# Reading a minibinder interface on an HpcH/HpaI aldolase domain

The binder covers a helical surface of a bacterial HpcH/HpaI aldolase/citrate lyase domain-containing protein, where an acidic stretch runs beside a hydrophobic patch edged with lysines. Nothing here has been measured: the structures and all effects on binding are model predictions.

Target: MHKLKEVLAGGQTAYGIFSALKDPAVIEILGYVGYDYVVIDLEHTALDLQMMEHMIRAAQIANISSIVRTPQDDYGTILRAVESGADAVMIPHLVSKQQGEKIVGMAKYQPIGHRGIDGSTRVARYGGVLITEHMKQENERVLVIGMIEDVEAVENIDEIITVQGLDLLFIGPSDLAGSFGLPGQVTHPKVRQAIQVVMDKSNKAGIKVGIPAFRPSELKEVIGMGASFVTTPAVDASHLTQSLKAHLESVKNM

Starting binder: SDFGINDPEAYALYKEVVRELKKEYGNKIIIAAFFFKEWARENGLKLSDFSREELVEMLKSFL

Structure prediction before any mutation:
């Protein structure tokens, strides 16, 4: 059982971060620091599949769960991510039940989905596993995470939470606010109301929900709304930039 | 929730109305639909309390 799944099963809050840096060393650092999961981001970064696989190797070494966020409408990347050993896939802009079923179908084997069977892949130890046992283990290991970041998704939430094999939701407050015509206004009461509706309905259906949280007060707030996992800070690259800039300014006495 | 998921006919009617209005009003009707449902819930109303014509009128009023 990978770290994210273990922490959530124990009823604890899981802590993660998005990685825009394309380096296995960053993934190892995040695991050694004590993060439960990392999102290897293919939606907003140029990352080749070979480097993705090395970053997944690094996650396994450092005992941190690997989530691959796929590009929008690029479902072929789902298969390559799970075949490389990713513990989860995160799909941006999930807005419908039909889309959710398609995503699950790509990520999970029969009877849950129809993921293509190939025993020669890395995750199948290059042919070193009994294929029927591998398929059972993968359906248990792999988490399918849908991002709720559009008002259409909120309107369709009652259908989305019925998708068999959809394991988790993750709320993207920035894009959600933009879809309400309120760009940059993630704390607007209308946006918060929509977030609360998603939290309540998803948790009632047994689908745990994640969301960004940067400050302790924000963390307390989102947990109180029903969040079970969070990303903090936003992105490794931005945090590194800010930390080095602050340190340099400090030593220059600026 | 209470807004028609337990009443397949009311839910289907609602979704059909939203789909038709989306052709004319685009994303604005989806935003209106969300706030209509929240208003209805706050007032103890269900989707089955509305005819097709009433759904159209209410959704437009939230534009």
């Amino acid at each position: 059982m990978h770290k994210l799944k273990e922490v959530l099963a124990g009823g604890q809050t899981a802590y993660g971060i998005f990685s825009a840096l394309k380096d296995p060393a960053v993934i190892e650092i995040l695991g050694y620091v004590g993060y439960d999961y990392v999102v290897i981001d293919l939606e907003h970064t140029a990352l080749d599949l070979q480097m993705m696989e090395h970053m997944i190797r690094a996650a396994q070494i450092a005992n941190i769960s690997s989530i691959v966020r796929t590009p929008q409408d690029d479902y072929g990347t789902i298969l390559r991510a799970v075949e490389s050993g990713a513990d989860a896939v995160m799909i941006p802009h999930l807005v419908s039940k039909q889309q959710g079923e398609k995503i699950v179908g790509m990520a999970k084997y029969q009877p849950i989905g129809h993921r293509g069977i190939d025993g020669s892949t890395r995750v199948a130890r290059y042919g070193g596993v009994l294929i029927t046992e591998h398929m059972k283990q993968e359906n248990e290991r792999v988490l399918v995470i849908g991002m709720i970041e559009d008002v259409e998704a909120v309107e369709n939430i009652d259908e989305i939470i019925t998708v068999q094999g959809l394991d988790l939701l993750f709320i993207g407050p920035s894009d959600l606010a933009g879809s309400f015509g309120l760009p940059g206004q993630v704390t607007h009461p209308k946006v918060r109301q929509a977030i609360q509706v998603v939290m309540d309905k998803s948790n009632k259906a047994g689908i745990k929900v994640g969301i960004p949280a940067f400050r302790p007060s924000e963390l307390k707030e989102v947990i109180g709304m029903g969040a079970s996992f969070v990303t903090t800070p936003a992105v490794d690259a931005s945090h590194l930039t800010q930390s080095l800039k602050a340190h340099l300014e400090s030593v220059k006495n600026m | 929730s209470d807004f028609g998921i337990n009443d397949p006919e009311a839910y289907a009617l609602y979704k059909e109305v939203v789909r038709e209005l989306k052709k004319e009003y685009g994303n604005k009707i989806i935003i209106a639909a969300f706030f209509f449902k929240e208003w209805a819930r706050e007032n103890g109303l269900k989707l089955s309390d509305f005819s097709r014509e009433e759904l159209v009128e209410m959704l437009k009023s939230f534009l």

The binder has 63 residues, so every higher number belongs to the target. Binder helix 1 faces the acidic stretch through Y11, Y14, K15 and K22. Helix 2 lays I30, I31, F34 and F35 over the patch, which includes target V151, V154, F180, A194 and V197. Each step starts from the best design so far, called the reference, and is compared with it.

## Step 1: E38P, E42F

E38P with E42F is predicted to destabilize the complex. In the reference, E38 hydrogen-bonds to target Q193 and E42 only grazes it, while the variant cannot be placed reliably. Proline cannot make that bond and tends to disrupt helices, a plausible cause, though F42 may contribute. Neither change is kept.

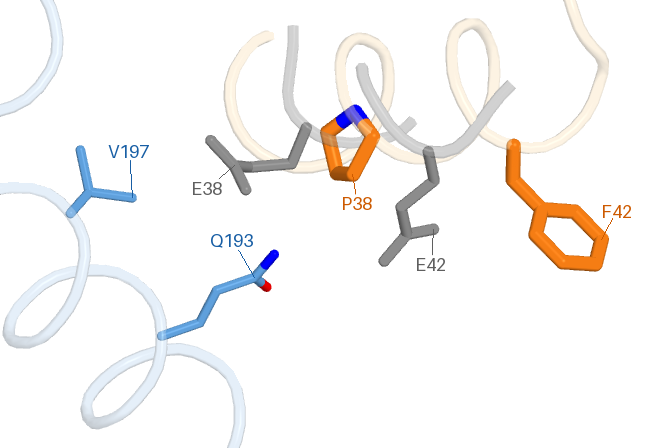
E38P and E42F near target Q193 and V197, with old side chains gray, new ones orange and target residues blue. Only one of the repeated predictions is pictured each time, with dashes for its possible hydrogen bonds; some don't hold up in repeat predictions, and the text doesn't count them.

## Step 2: I31M, E38D

The variant with I31M and E38D is expected to be a weaker binder. I31 normally rests against target V151 and F180. Methionine is longer and more flexible, and aspartate may be too short to reach Q193. The binding geometry becomes uncertain, so I can't apportion blame, and the reference stands.

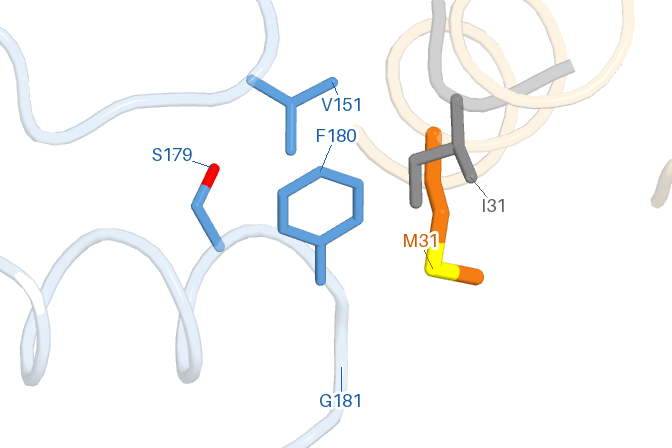
I31M beside target V151, S179, F180 and G181.

## Step 3: Y11H, F34D

Together, Y11H and F34D come out behind in the prediction. Y11 hydrogen-bonds to target E159, and F34 sits in the middle of the patch, against V154, F180, Q193, A194 and V197. No dependable arrangement emerges for the variant. Burying a carboxylate there is probably costly, and histidine may not reach E159. Both are dropped.

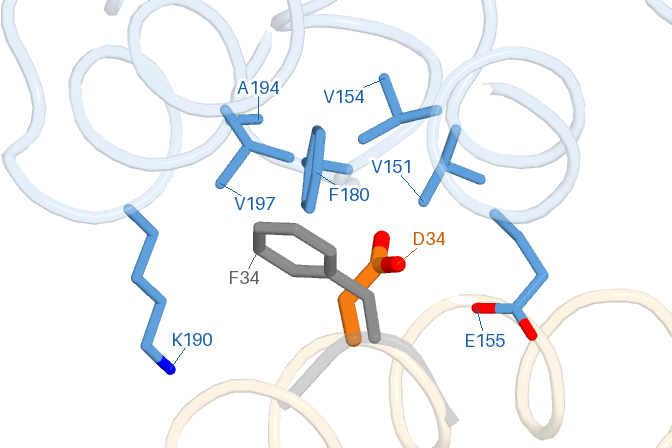
F34D laid onto the earlier design's pose, among target V151, V154, E155, F180, K190, A194 and V197.

## Step 4: E16K, E42K

E16K plus E42K leaves predicted affinity about the same. Position 16 has no lasting target contact as either residue, and K42 gives up only a marginal touch on Q193. These charge reversals seem too peripheral to matter much, and the reference is unchanged.

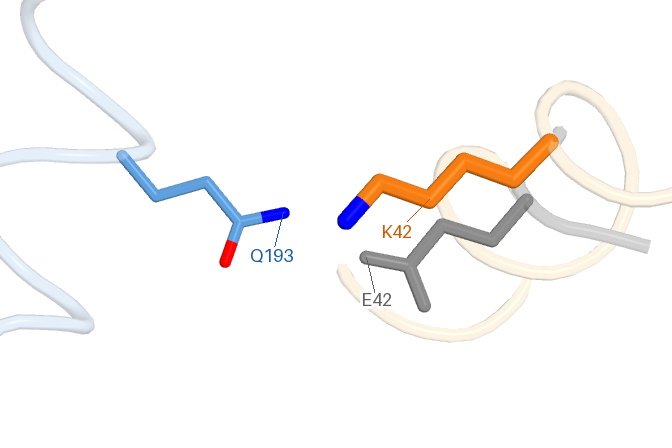
E42K near target Q193.

## Step 5: Y11W, K37E, E42M

Combining Y11W, K37E and E42M is expected to reduce affinity. K37 binds target E155 through a salt bridge and a backbone hydrogen bond, so glutamate would swap attraction for repulsion. Tryptophan also lacks the hydroxyl that Y11 offers E159, while position 42 has little contact to lose. These are inferences, as the variant's placement is unresolved. It is set aside.

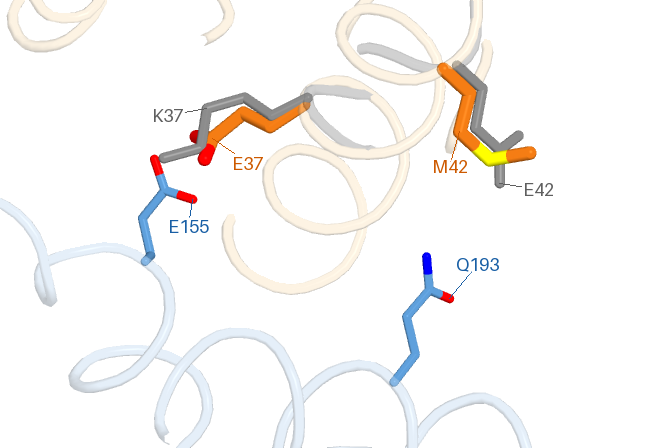
K37E and E42M laid onto the earlier design's pose, near target E155 and Q193.

## Step 6: I31A, E54K

I31A with E54K is predicted to stabilize the complex. Alanine still touches target F180 but lets go of V151. Binder N27 now contacts V151 and loses its hydrogen bond to the S179 backbone, while K15 gains a salt bridge to E155. A smaller residue may let helix 2 settle more comfortably. Position 54, in helix 3, makes no steady contact, but its effect isn't separated out. This becomes the reference.

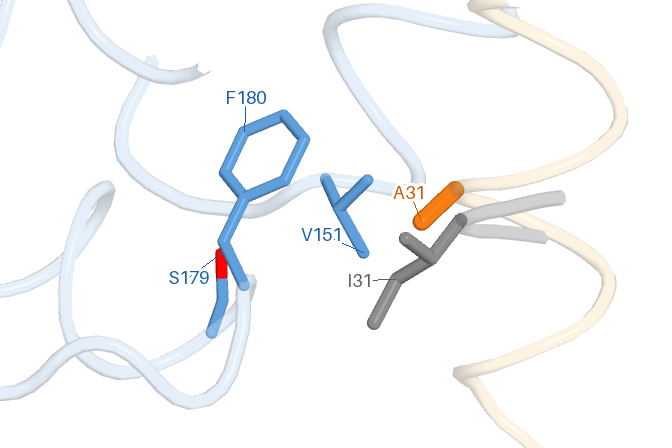
I31A beside target V151, S179 and F180.

## Step 7: K15E, K22G, F34L

The trio K15E, K22G and F34L is expected to make a much weaker binder. In the reference, K15 engages target E155 and N156, K22 pairs with E152, and F34 covers the patch. The variant has no trustworthy binding mode. It puts an acid against acids, removes a salt bridge and shrinks the central aromatic, and any of these could hurt. None is kept.

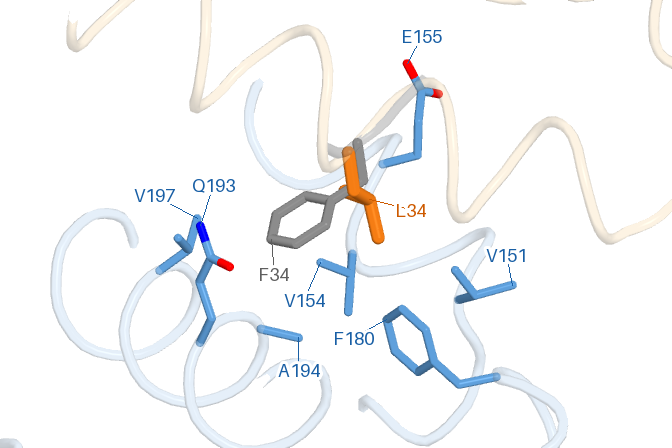
F34L laid onto the earlier design's pose, among target V151, V154, E155, F180, Q193, A194 and V197.

## Step 8: K22H, F35Y

K22H and F35Y come out far behind in the prediction. Mostly neutral histidine is a poor substitute in the salt bridge to target E152. F35 lies against F180, K190 and Q193, where an added hydroxyl may lack room or a partner. With the variant's position uncertain, both explanations remain tentative. The reference holds.

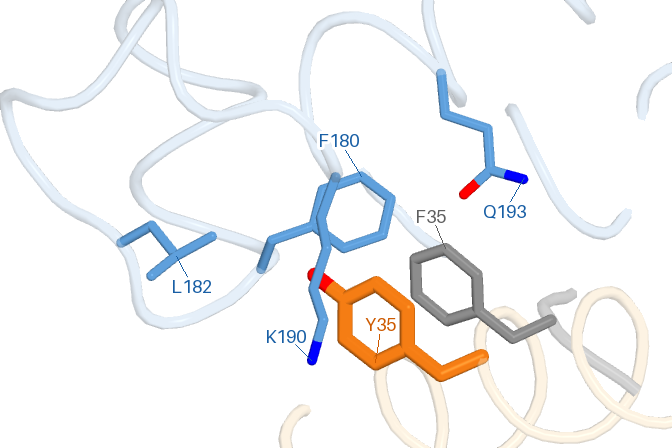
F35Y among target F180, L182, K190 and Q193.

## Step 9: I5L, K22R, A31R

Making I5L, K22R and A31R is expected to reduce affinity. L5 preserves the contact with target D158, and R22 the salt bridge to E152. R31 keeps F180, reaches V151 and hydrogen-bonds to the S179 backbone. However, N27 loses V151, and K15 switches from E155 to E159. This largely reverses the rearrangement in step 6, suggesting that bulk at 31 shifts the fit unfavorably despite its added contacts. The variant is discarded.

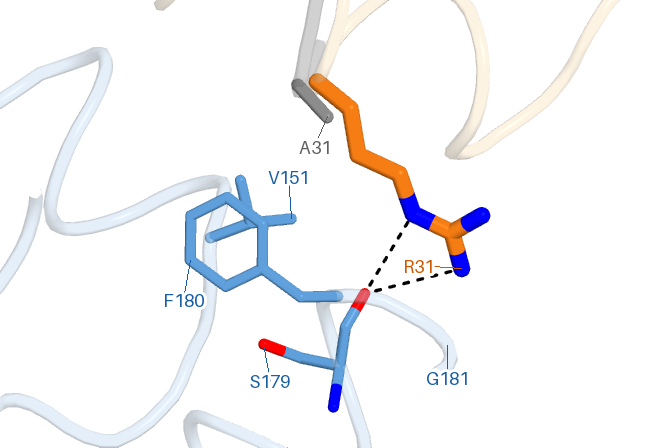
A31R beside target V151, S179, F180 and G181.

## Step 10: E9K, E38L, R41E

With E9K, E38L and R41E, the design is expected to be a stronger binder. E38 by now just rests on target V197, whereas leucine contacts both V197 and Q193, plausibly extending the hydrophobic seal. R41 had no steady partner, but E41 forms a salt bridge with K201, albeit close to the like-charged D158. Position 9 stays off the interface. All three enter the reference, their individual shares unknown.

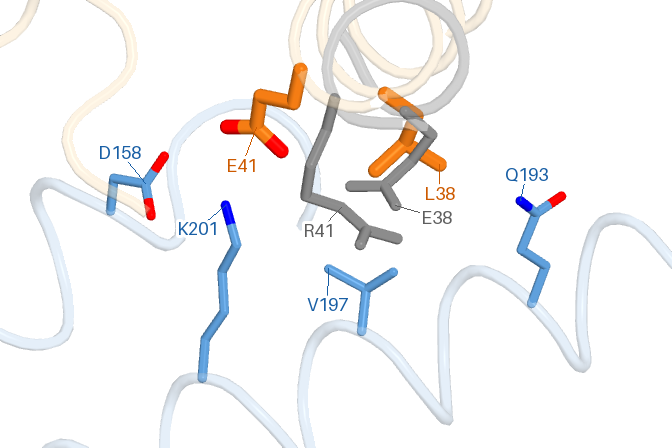
E38L and R41E near target D158, Q193, V197 and K201.

## Step 11: S1N, K37H

S1N paired with K37H is predicted to destabilize the complex greatly. Position 1 only skims the target before and after. K37 forms salt bridges with target E155 and D158 and bonds to the E155 backbone, while histidine manages just a hydrogen bond to D158. The K22 bridge to E152 also disappears. Losing the long, charged side chain is the likelier cause, consistent with step 5. Neither change stays.

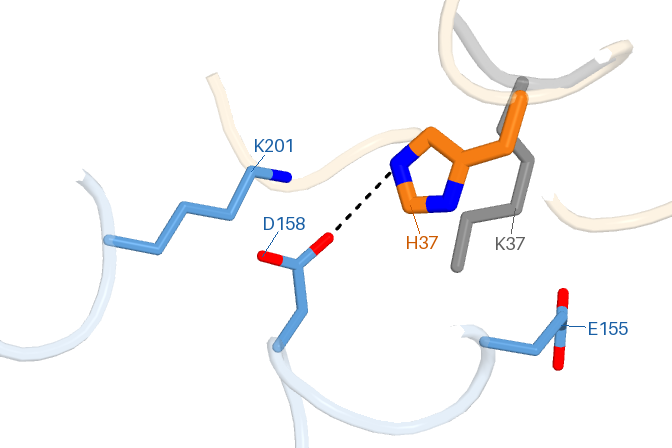
K37H near target E155, D158 and K201.

## Step 12: V18I, L45K, F50Y

V18I, L45K and F50Y come out roughly level in the prediction. The larger I18 just brushes target E155, and loop positions 45 and 50 have no steady contact in either version. The interface hardly changes, and the reference is retained.

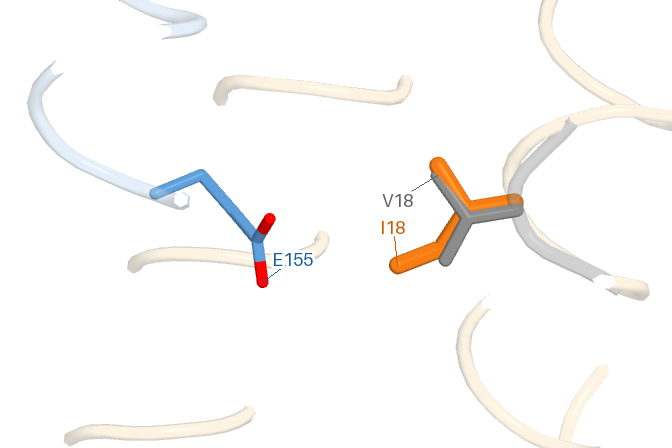
V18I near target E155.

## Step 13: S1L, L38A

A weaker binder is expected from S1L with L38A. Where S1 skimmed target D158 and K204, leucine settles against I161. Alanine at 38 loses V197 and scarcely reaches Q193. Elsewhere, F34 gains F180 and N27 loses V151. My reading is that the new contacts don't repay uncovering V197. Both changes are dropped.

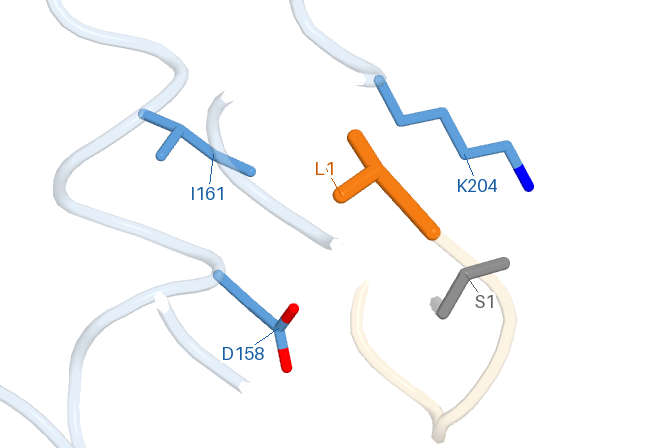
S1L near target D158, I161 and K204.

## Step 14: L45K, L47A

L45K with L47A is expected to enhance affinity. Neither loop position contacts the target steadily, before or after, though K15 gains a salt bridge to target E159. The effect is presumably indirect, and the contacts don't show how it arises. L45K also appeared in the level result of step 12, which hints at L47A or the combination. The pair joins the reference.

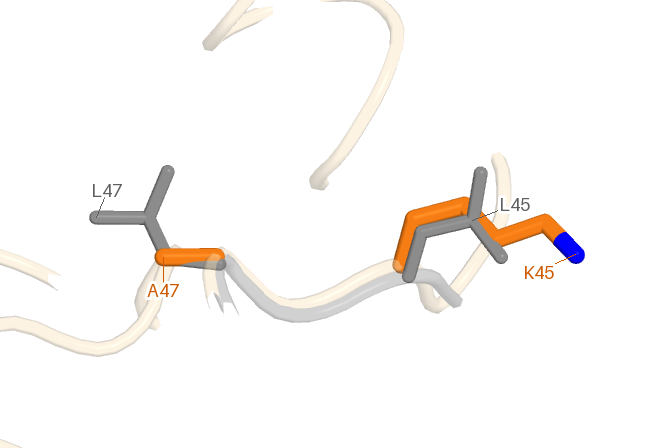
L45K and L47A, with no target residue close enough to be drawn.

## Step 15: I30V, A33V, L38A

I30V, A33V and L38A together are predicted to destabilize the complex severely. In the reference, I30 touches target V151, E152 and E155, A33 sits against E155, and L38 covers Q193 and V197. The variant can't be positioned with any assurance. Trimming 30 and 38 may leave gaps while valine crowds 33, and L38A was also part of the setback in step 13. The reference stays.

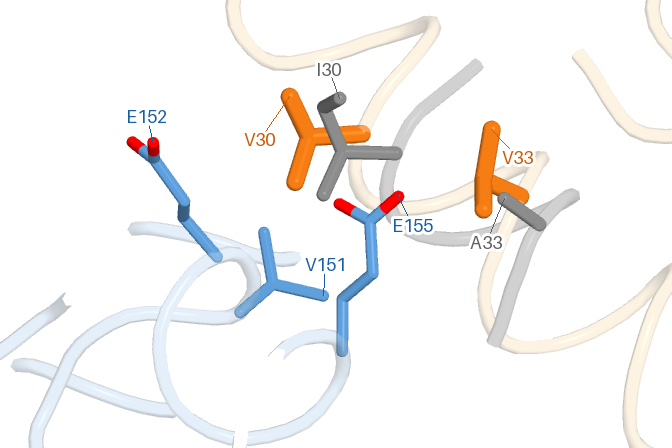
I30V and A33V beside target V151, E152 and E155.

## Step 16: V18I, E42K, D49E

The set V18I, E42K and D49E comes out ahead in the prediction. I18 again brushes target E155, A33 loses its contact there, and positions 42 and 49 have no steady partners either way. The contacts don't explain the gain, particularly as V18I and E42K each appeared in a level result earlier. All three are carried forward.

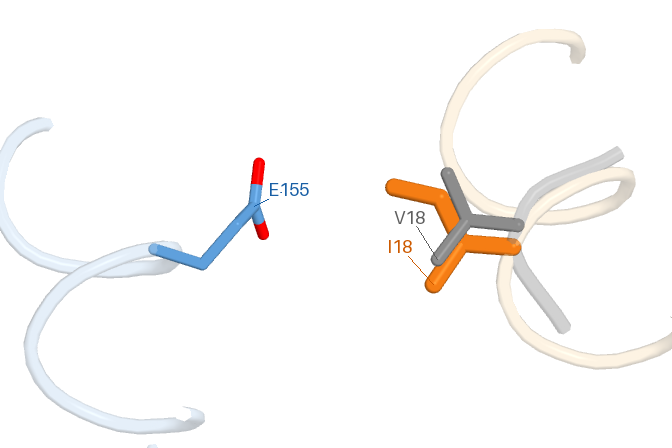
V18I beside target E155.

## The resulting design

The step 16 design is the best overall, with a confidently modelled interface and a large predicted advantage over the start. It carries E9K, V18I, I31A, E38L, R41E, E42K, L45K, L47A, D49E and E54K.

Final binder: SDFGINDPKAYALYKEVIRELKKEYGNKIIAAAFFFKLWAEKNGKKASEFSREKLVEMLKSFL

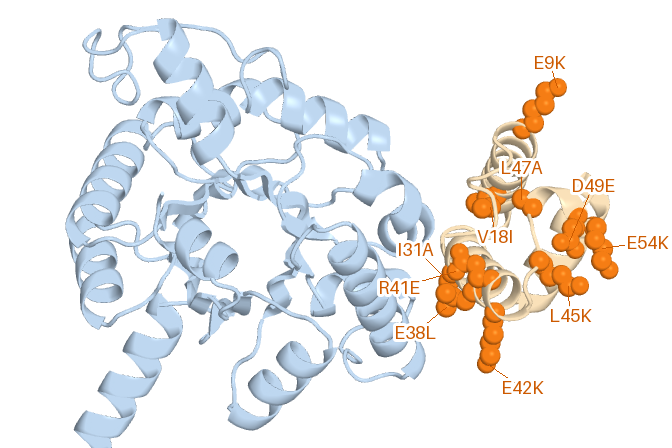
The whole final complex, with the target pale blue, the binder pale orange and side chains that differ from the start as orange spheres.

## What this target wants

Along the acidic stretch, the predictions favor positive charge: binder K15 against target E155 and E159, K22 against E152, and K37 near E155 and D158. Y11 and Y14 add hydrogen bonds to E159 and E155. Near target K201, an acid at binder position 41 appears to fit.

Over the hydrophobic patch, they favor phenylalanine at binder positions 34 and 35, isoleucine at 30, a small residue at 31 facing target F180, and leucine at 38 covering V197.

The changes to avoid, going by these predictions, are acids or histidines in place of the interface lysines, smaller or more polar replacements for the two phenylalanines, long side chains at 31, and proline or short ones at 38. Every step combined changes, so these preferences are inferred from patterns rather than established one residue at a time.